Editing a minibinder against an ESX-1 secretion-associated protein

How can a small protein cover greasy side chains, satisfy exposed backbone and accommodate charges of both signs, all on one surface? That was the problem posed by this site on an ESX-1 secretion-associated protein from Mycobacteriales. The candidate was a helical minibinder of 66 residues. All structures and effects on binding described here were computed, and none was measured.

Target sequence: MTSPKDQTPQQQDRYEIFNRNRTIGVSTVPGGAVNGVFLHESVRQMNERNLTREILSVASVASMRGRLGVRERMEAAAAANGTTVPASAFEVLPDAPTAEQYEQYKRETLRY

Starting binder sequence: MRKLKFKSPEEFERFFRRLAKVFSEEVLKQILRSLGVDDPDEVVAKLLAALKNGNFEEFIKEYFED

Backbone model:
Amino acid sequence: MTSPKDQTPQQQDRYEIFNRNRTIGVSTVPGGAVNGVFLHESVRQMNERNLTREILSVASVASMRGRLGVRERMEAAAAANGTTVPASAFEVLPDAPTAEQYEQYKRETLRY
Amino acid sequence: MRKLKFKSPEEFERFFRRLAKVFSEEVLKQILRSLGVDDPDEVVAKLLAALKNGNFEEFIKEYFED
């Protein structure tokens, strides 16, 4: 069985994170797998070490956002059923951050 | 063929090798596409093979011309 092929990308959860000047962007799916990278042509002026570091930093934040996305989906499903997700369910999820943990990590990692 | 603006084959090898440890082949294609490589599907496959075979420097010389 296949899903309708004419669904638009905006109906699928994906998370886009950019560096400060938006020259490097990484997108992830729920769970944190990277499914896209955008590099503005201006990155060609960067030295190799800085470019590599920036790409990996943005990707790290985007991956964490995707892991938060799994937590968000679980909480939304429970709320739709009039319940809450027990804390123990998050103990079996690998590295499912809270929104507060994510925002702290993003701020520390991409502050420049 | 698309030209990369890295200073040397060694810099590009370090760049690609580090990213290849983290990103899938699909994502590596998007990265090279963003850097201006016209046929990233074929180029990424050749680069990955070159890393395994140890002839990476010989293969990438054509990508460092202006």
């Amino acid at each position: 069985m296949t899903s309708p092929k004419d669904q638009t990308p905006q109906q699928q959860d994906r998370y886009e994170i950019f560096n400060r000047n938006r020259t490097i962007g990484v997108s992830t799916v729920p769970g944190g797998a990277v499914n896209g990278v955008f590099l503005h042509e201006s990155v060609r002026q960067m030295n190799e070490r800085n470019l590599t570091r920036e790409i990996l930093s943005v990707a790290s934040v985007a991956s964490m956002r995707g892991r938060l996305g799994v937590r968000e989906r679980m909480e939304a499903a429970a709320a739709a059923n009039g319940t809450t997700v027990p804390a123990s369910a998050f103990e079996v999820l690998p590295d499912a951050p809270t929104a507060e943990q994510y925002e702290q990590y993003k701020r520390e990692t991409l502050r420049y | 063929m698309r030209k990369l603006k890295f200073k040397s084959p060694e810099e590009f090898e370090r760049f690609f090798r580090r990213l290849a440890k983290v990103f899938s082949e699909e994502v590596l294609k998007q990265i090279l596409r963003s850097l201006g490589v016209d046929d990233p599907d074929e180029v990424v496959a050749k680069l990955l093979a070159a890393l395994k075979n140890g002839n990476f420097e010989e293969f990438i010389k054509e990508y460092f011309e202006d």

In the starting model, Phe15, Arg18, Leu19 and Val22 of the binder's first helix lay along a target helix bearing Leu51, Thr52, Ile55 and Leu56. Binder Phe23 sat in the loop that followed. The binder's second helix ran past target strand residues Asn35, Val37 and Leu39, and the target's Arg44, Glu48 and Arg49 supplied the site's charges.

Round 1. Changing binder phenylalanine 23 to histidine gave a large predicted loss against the starting design. From its loop, the phenyl ring had touched target Val34, Ile55, Leu56 and Ala59, whereas the histidine variant could not be placed reliably on the target. A smaller, more polar ring probably suited these nonpolar neighbours poorly, since they offered its nitrogens no side-chain hydrogen bonds.

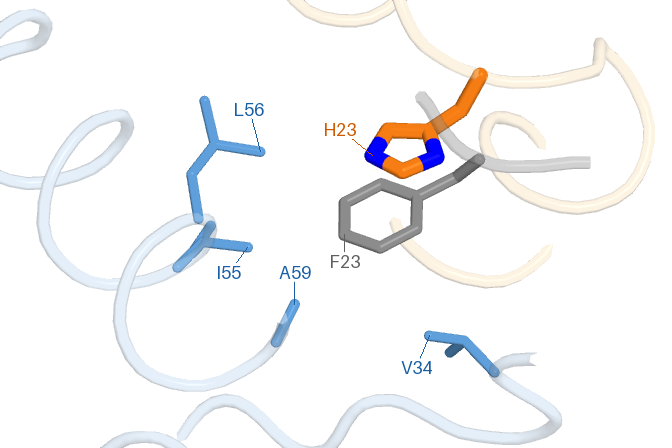
Phenylalanine 23 to histidine, overlaid on the earlier pose, with the old side chain in gray, the new one in orange and target Val34, Ile55, Leu56 and Ala59 in blue. The close-ups each come from a single predicted structure, whose polar contacts are dashed; the text follows the consensus of the predictions, so the two can differ.

Round 2. The edit of leucine 35 to tyrosine, in the binder's second helix, ranked worse. Leucine had rested against target Leu39 while its backbone hydrogen-bonded to target Arg44. With tyrosine, the binding arrangement became uncertain. The longer, rigid ring may have been hard to fit where leucine had been.

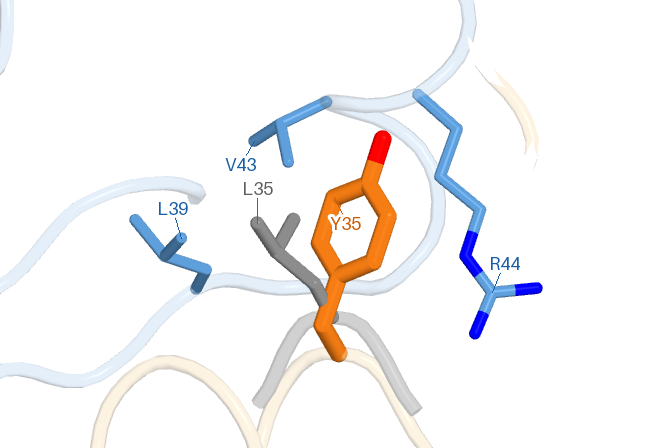
Leucine 35 to tyrosine, with target Leu39, Val43 and Arg44.

Round 3. In the binder's first helix, leucine 19 to phenylalanine was predicted to be severely damaging. Leucine had nestled against target Ile55 and Leu56, and the variant yielded no dependable model of the complex. Both side chains are hydrophobic, so the likely trouble was size and shape between closely set helices.

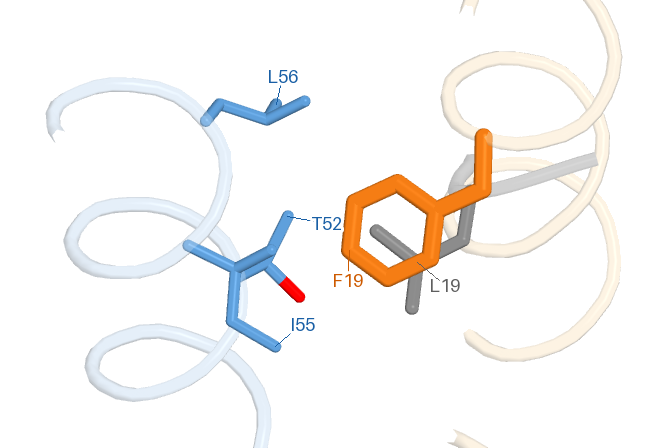
Leucine 19 to phenylalanine, beside target Thr52, Ile55 and Leu56.

Round 4. Editing binder phenylalanine 23 to asparagine ranked far worse than the starting design, which remained the best design so far. A short amide replaced the ring that had spanned target Val34, Ile55, Leu56 and Ala59, and the binder's position was again left in doubt. As with histidine, a polar group seemed a poor substitute for broad nonpolar cover.

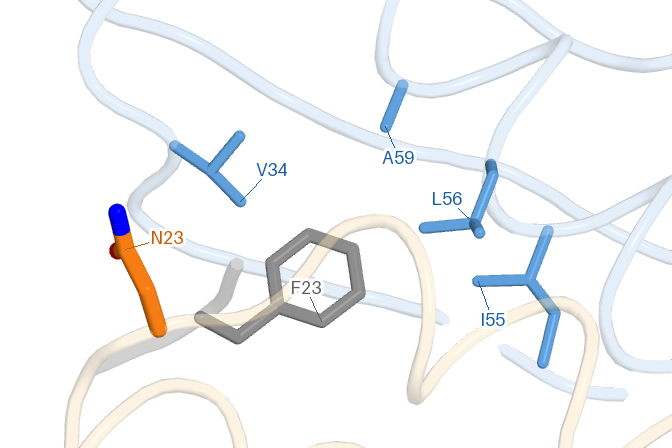
Phenylalanine 23 to asparagine, overlaid on the earlier pose, with target Val34, Ile55, Leu56 and Ala59.

Round 5. Arginine 14 to tyrosine, in the binder's first helix, was expected to help. Arginine had made no lasting contact with the target, but tyrosine lay against target Arg49 and Thr52, and binder Glu11 gained a salt bridge to Arg49. The ring plausibly supplied a flat contact surface while removing a positive charge from the neighbourhood of the target's arginine. The edit was carried forward.

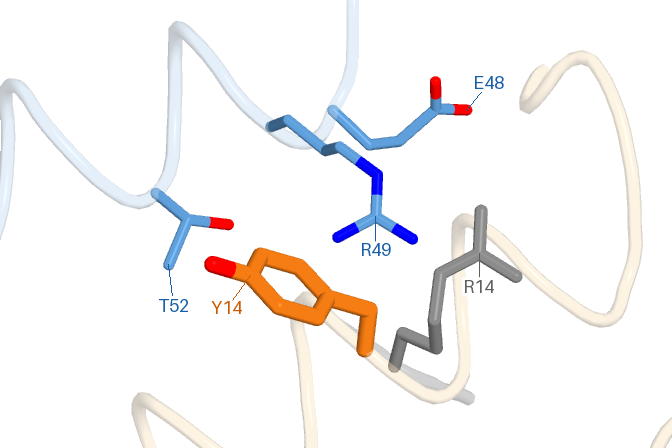
Arginine 14 to tyrosine, near target Glu48, Arg49 and Thr52.

Round 6. Changing serine 34 to glycine in the binder's second helix brought a predicted gain. Serine's contact with target Leu39 disappeared, while the backbone hydrogen bond to target Arg44 remained. Glycine usually costs a helix some stability, but here the absence of a side chain may have eased the backbone's approach to the target. The best design so far now carried Tyr14 and Gly34.

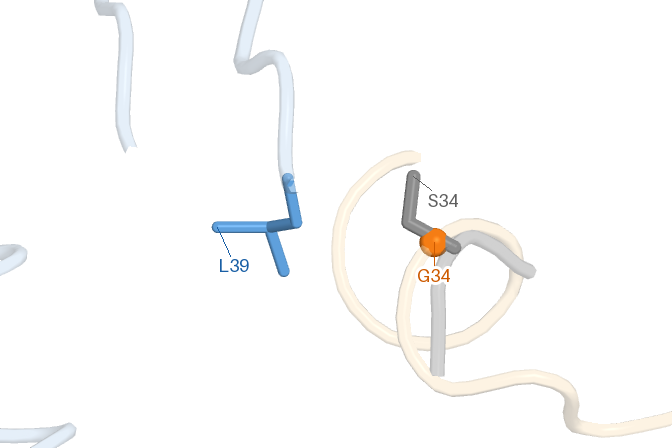
Serine 34 to glycine, next to target Leu39.

Round 7. Phenylalanine 6 to glutamine, in the loop before the binder's first helix, was predicted to be tolerated, ranking about the same. The ring had touched target Glu48, whereas glutamine found no regular partner. Elsewhere, binder Lys7 gained a hydrogen bond to the backbone of target Met46, and binder Arg18 lost contact with target Leu56. These changes may have cancelled out, or the ring may have contributed little. Phe6 stayed.

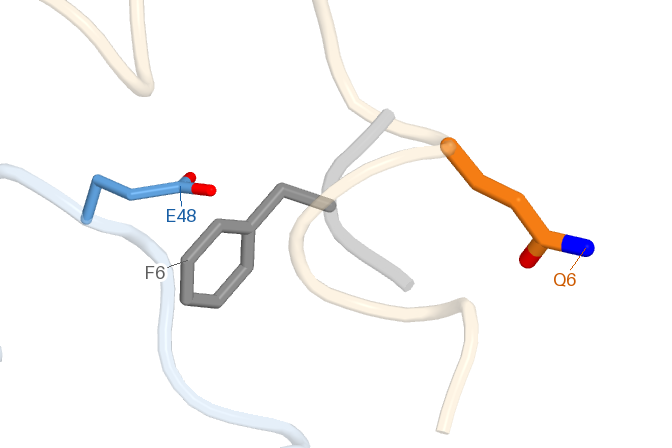
Phenylalanine 6 to glutamine, with target Glu48.

Round 8. Binder leucine 35 to phenylalanine was expected to hurt badly. The ring kept the contact with target Leu39 and reached target Leu51, but the backbone hydrogen bond to target Arg44 was lost and the binder shifted on the target. Its extra bulk probably pushed the second helix out of place, a reading consistent with the earlier tyrosine result.

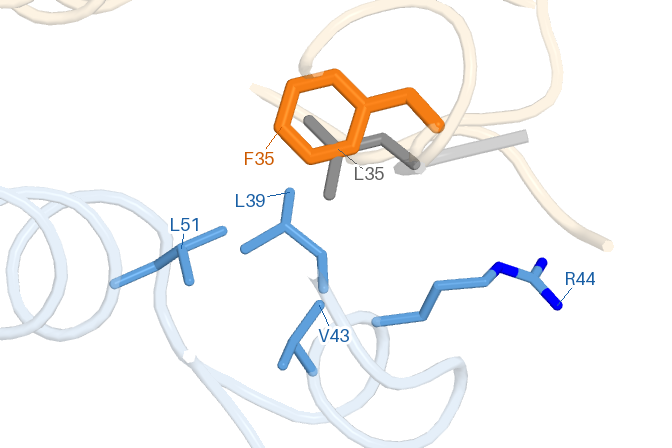
Leucine 35 to phenylalanine, among target Leu39, Val43, Arg44 and Leu51.

Round 9. Turning binder leucine 35 to aspartate produced a large predicted loss. Where leucine had met target Leu39 and bonded through its backbone to target Arg44, no trustworthy arrangement emerged. An acid near an arginine can look attractive, but stripping water from a carboxylate beside a nonpolar side chain is costly, and that cost may have dominated.

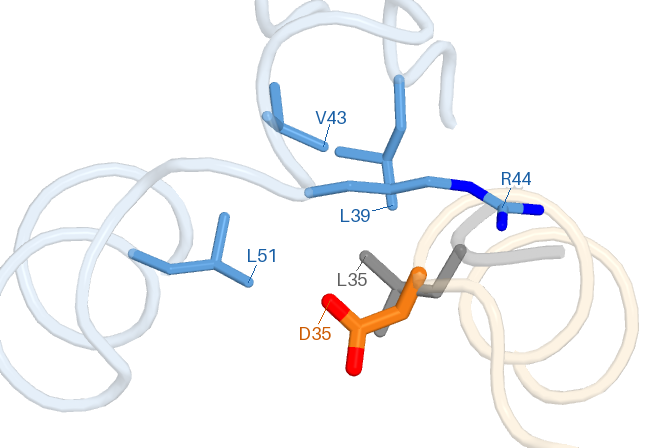
Leucine 35 to aspartate, with target Leu39, Val43, Arg44 and Leu51.

Round 10. Valine 27 to phenylalanine, in the binder's second helix, ranked far worse. The ring retained valine's contacts with target Val34, Asn35 and Val37 and added Gly36, while binder Phe23 picked up target Val26. However, binder Gln30 lost its hydrogen bond to the backbone of target Val37. The ring may have wedged the helix away from the strand, at a price the added contacts could not repay.

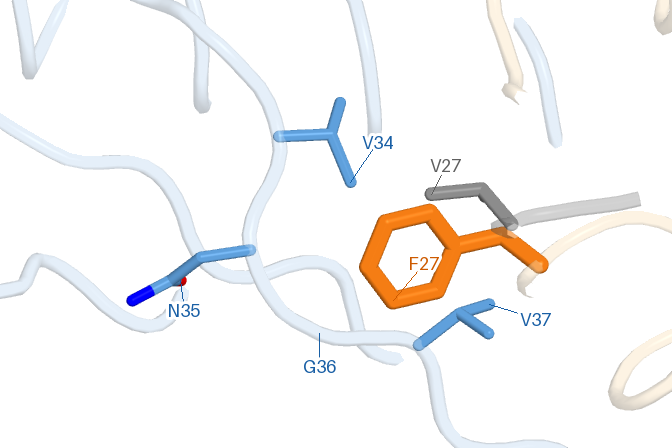
Valine 27 to phenylalanine, beside target Val34, Asn35, Gly36 and Val37.

Round 11. The edit of binder valine 27 to lysine was predicted to be very harmful. Lysine touched target Val34, Asn35 and Gly36 but gave up valine's contact with Val37. A long, flexible chain with a charged tip apparently could not reproduce the compact nonpolar fit of valine against the strand.

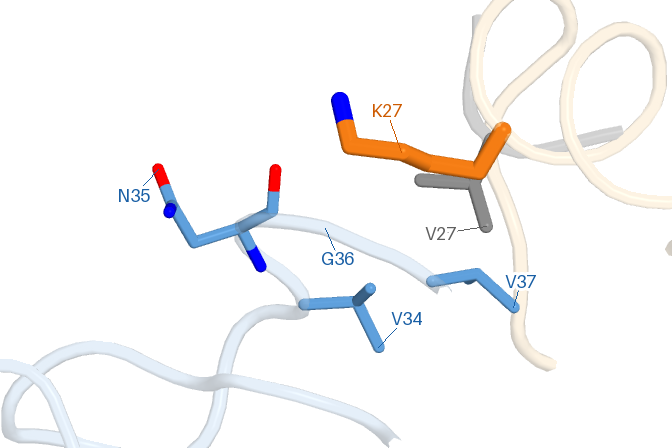
Valine 27 to lysine, with target Val34, Asn35, Gly36 and Val37.

Round 12. With binder phenylalanine 23 changed to leucine, the design ranked worse. In the best design so far, the ring reached target Val34, Ile55 and Ala59. Leucine reached only Val34, and neighbouring binder Val22 lost touch with target Leu56. Together with the larger losses for histidine and asparagine on the starting design, this suggested that the position needed reach as well as hydrophobicity.

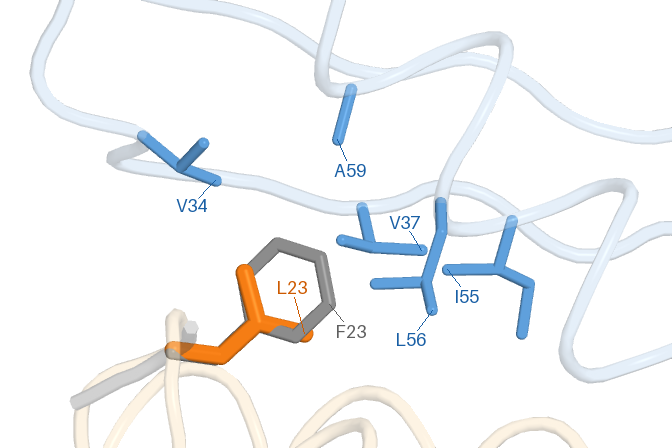
Phenylalanine 23 to leucine, among target Val34, Val37, Ile55, Leu56 and Ala59.

Round 13. Phenylalanine 15 to leucine, in the binder's first helix, was predicted to be harmless, with no clear gain. Phenylalanine had contacted target Glu48, Leu51, Thr52 and Ile55, and leucine kept only Glu48 and Leu51. The ring's further reach therefore seemed dispensable here, although the same exchange had been costly at binder position 23. The edit was not adopted.

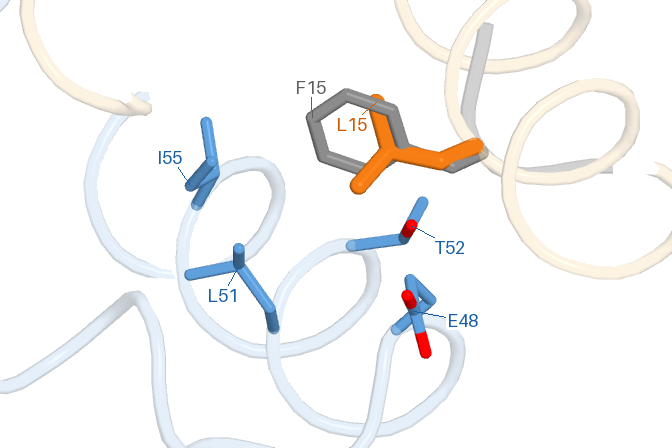
Phenylalanine 15 to leucine, near target Glu48, Leu51, Thr52 and Ile55.

Round 14. Editing binder leucine 35 to glutamine led to a large predicted loss. The model no longer settled on a convincing complex, so neither the contact with target Leu39 nor the backbone bond to target Arg44 could be confirmed. Glutamine is uncharged and close to leucine in size, which pointed to polarity as a liability even without a charge or a bulky ring.

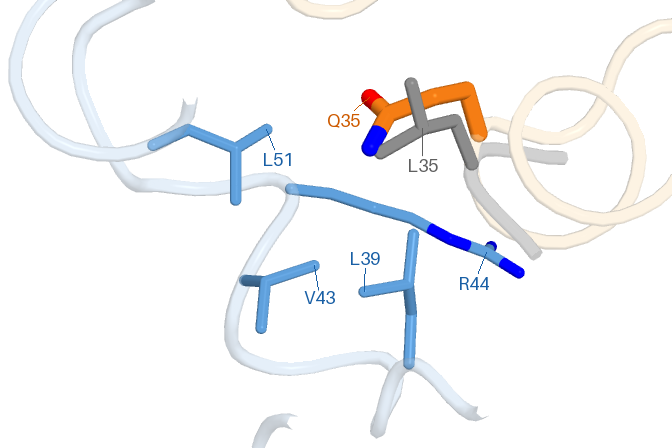
Leucine 35 to glutamine, overlaid on the earlier pose, with target Leu39, Val43, Arg44 and Leu51.

Round 15. Shortening glutamate 11 to aspartate in the binder's first helix ranked about the same. Either acid touched target Glu48 and formed a salt bridge with target Arg49, although aspartate also brought its negative charge close to that of Glu48. Chain length seemed to matter little while the salt bridge survived. Glu11 was retained.

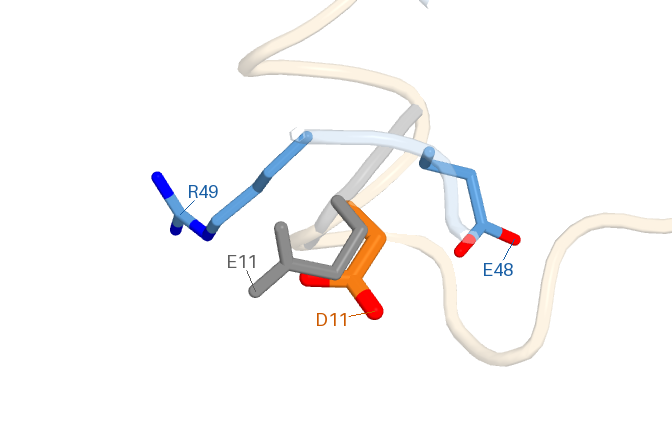
Glutamate 11 to aspartate, with target Glu48 and Arg49.

Round 16. Binder valine 27 to serine was expected to hurt. Valine had sat against target Val34, Asn35 and Val37, whereas serine only grazed Val34 and Val37. The small polar side chain probably left this spot underfilled, which was a milder fault than those introduced by the larger phenylalanine and lysine.

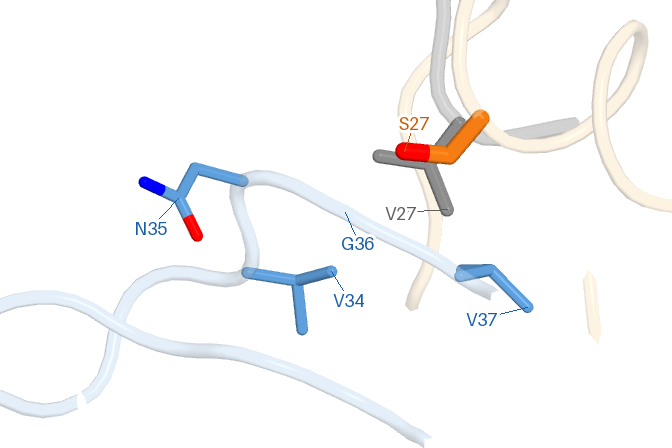
Valine 27 to serine, beside target Val34, Asn35, Gly36 and Val37.

Round 17. Leucine 47 to alanine, in the binder's third helix, was predicted to be advantageous. Neither residue made consistent contact with the target. Elsewhere, binder Glu11 stopped resting against target Glu48, and binder Phe15 lost contact with target Thr52. These contacts did not explain the gain, though an adjustment within the binder's own fold was possible. Ala47 joined Tyr14 and Gly34 in the best design so far.

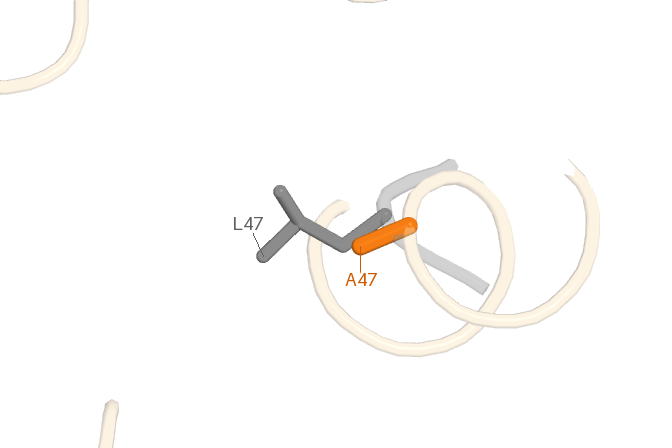
Leucine 47 to alanine, with no target residue near enough to be drawn.

Round 18. Changing lysine 7 to tyrosine, in the loop before the binder's first helix, ranked worse. Both residues touched target Glu48 and made a backbone hydrogen bond to it. Binder Glu11 now leaned on Glu48 instead of target Arg49, and binder Arg18 lost contact with target Leu56. Removing a positive charge near Glu48 may have contributed, as may these indirect changes.

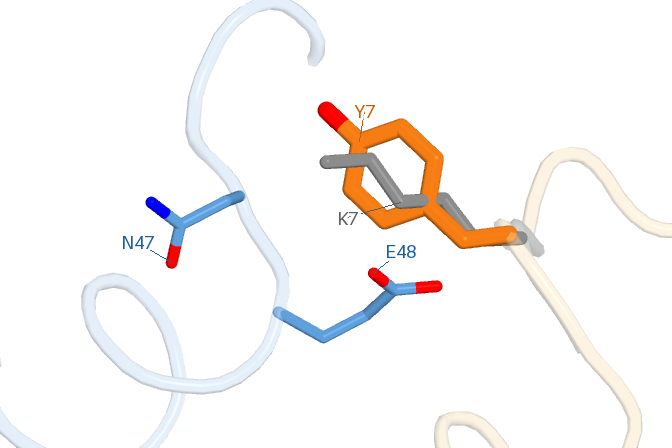
Lysine 7 to tyrosine, next to target Asn47 and Glu48.

Round 19. The edit of binder tyrosine 14 to glutamate was predicted to be harmful. The ring's contacts with target Arg49 and Thr52 vanished, glutamate formed no lasting replacement, and binder Glu11 no longer lay snugly against Arg49. Since both arginine and glutamate ranked below tyrosine here, the ring's surface probably mattered more than offering Arg49 an opposite charge.

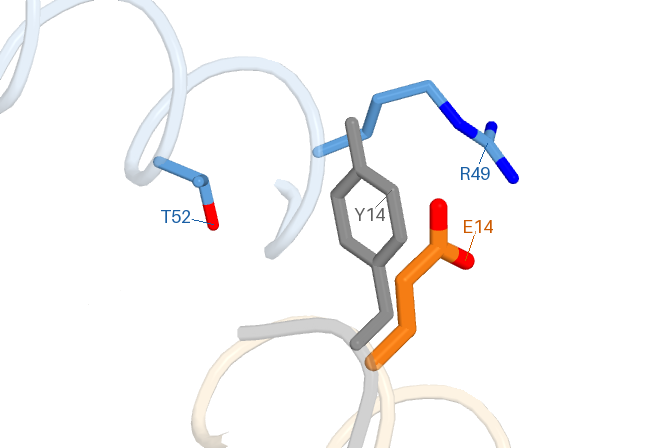
Tyrosine 14 to glutamate, with target Arg49 and Thr52.

The best design overall came from round 17 and combined arginine 14 to tyrosine, serine 34 to glycine and leucine 47 to alanine. It ranked far better than the starting design, and its interface was modelled with confidence.

Final binder sequence: MRKLKFKSPEEFEYFFRRLAKVFSEEVLKQILRGLGVDDPDEVVAKALAALKNGNFEEFIKEYFED

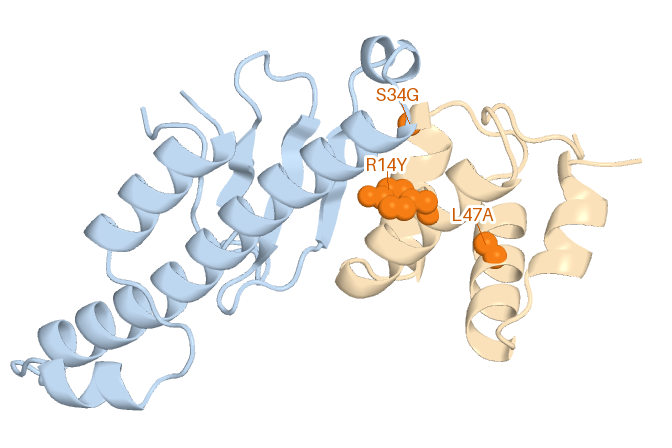
The whole final complex, with the target in pale blue, the binder in pale orange and the side chains that differ from the start as orange spheres.

For this target, the predictions favored a nonpolar centre with closely matched side chains. On the binder, that meant leucine at 19 against target Ile55 and Leu56, a large nonpolar ring at 23 spanning target Val34, Ile55 and Ala59, a compact valine at 27 against the target strand, and leucine at 35 beside target Leu39 and Leu51. They disfavored aromatic bulk at 19, 27 and 35, a shorter side chain at 23, and every polar or charged replacement tried at 23, 27 and 35.

Around that centre, the favored design hydrogen-bonded from binder Gln30 to the backbone of target Val37, and from the backbone of binder Gly34 to target Arg44. It offered an aromatic ring at 14 to target Arg49 and Thr52, an acid at 11 to Arg49, and lysine at 7 to target Glu48. The predictions tolerated glutamine at binder position 6, aspartate at 11 and leucine at 15, and preferred alanine to leucine at 47, away from the interface. They argued against tyrosine at 7 and against trading the ring at 14 for either charge.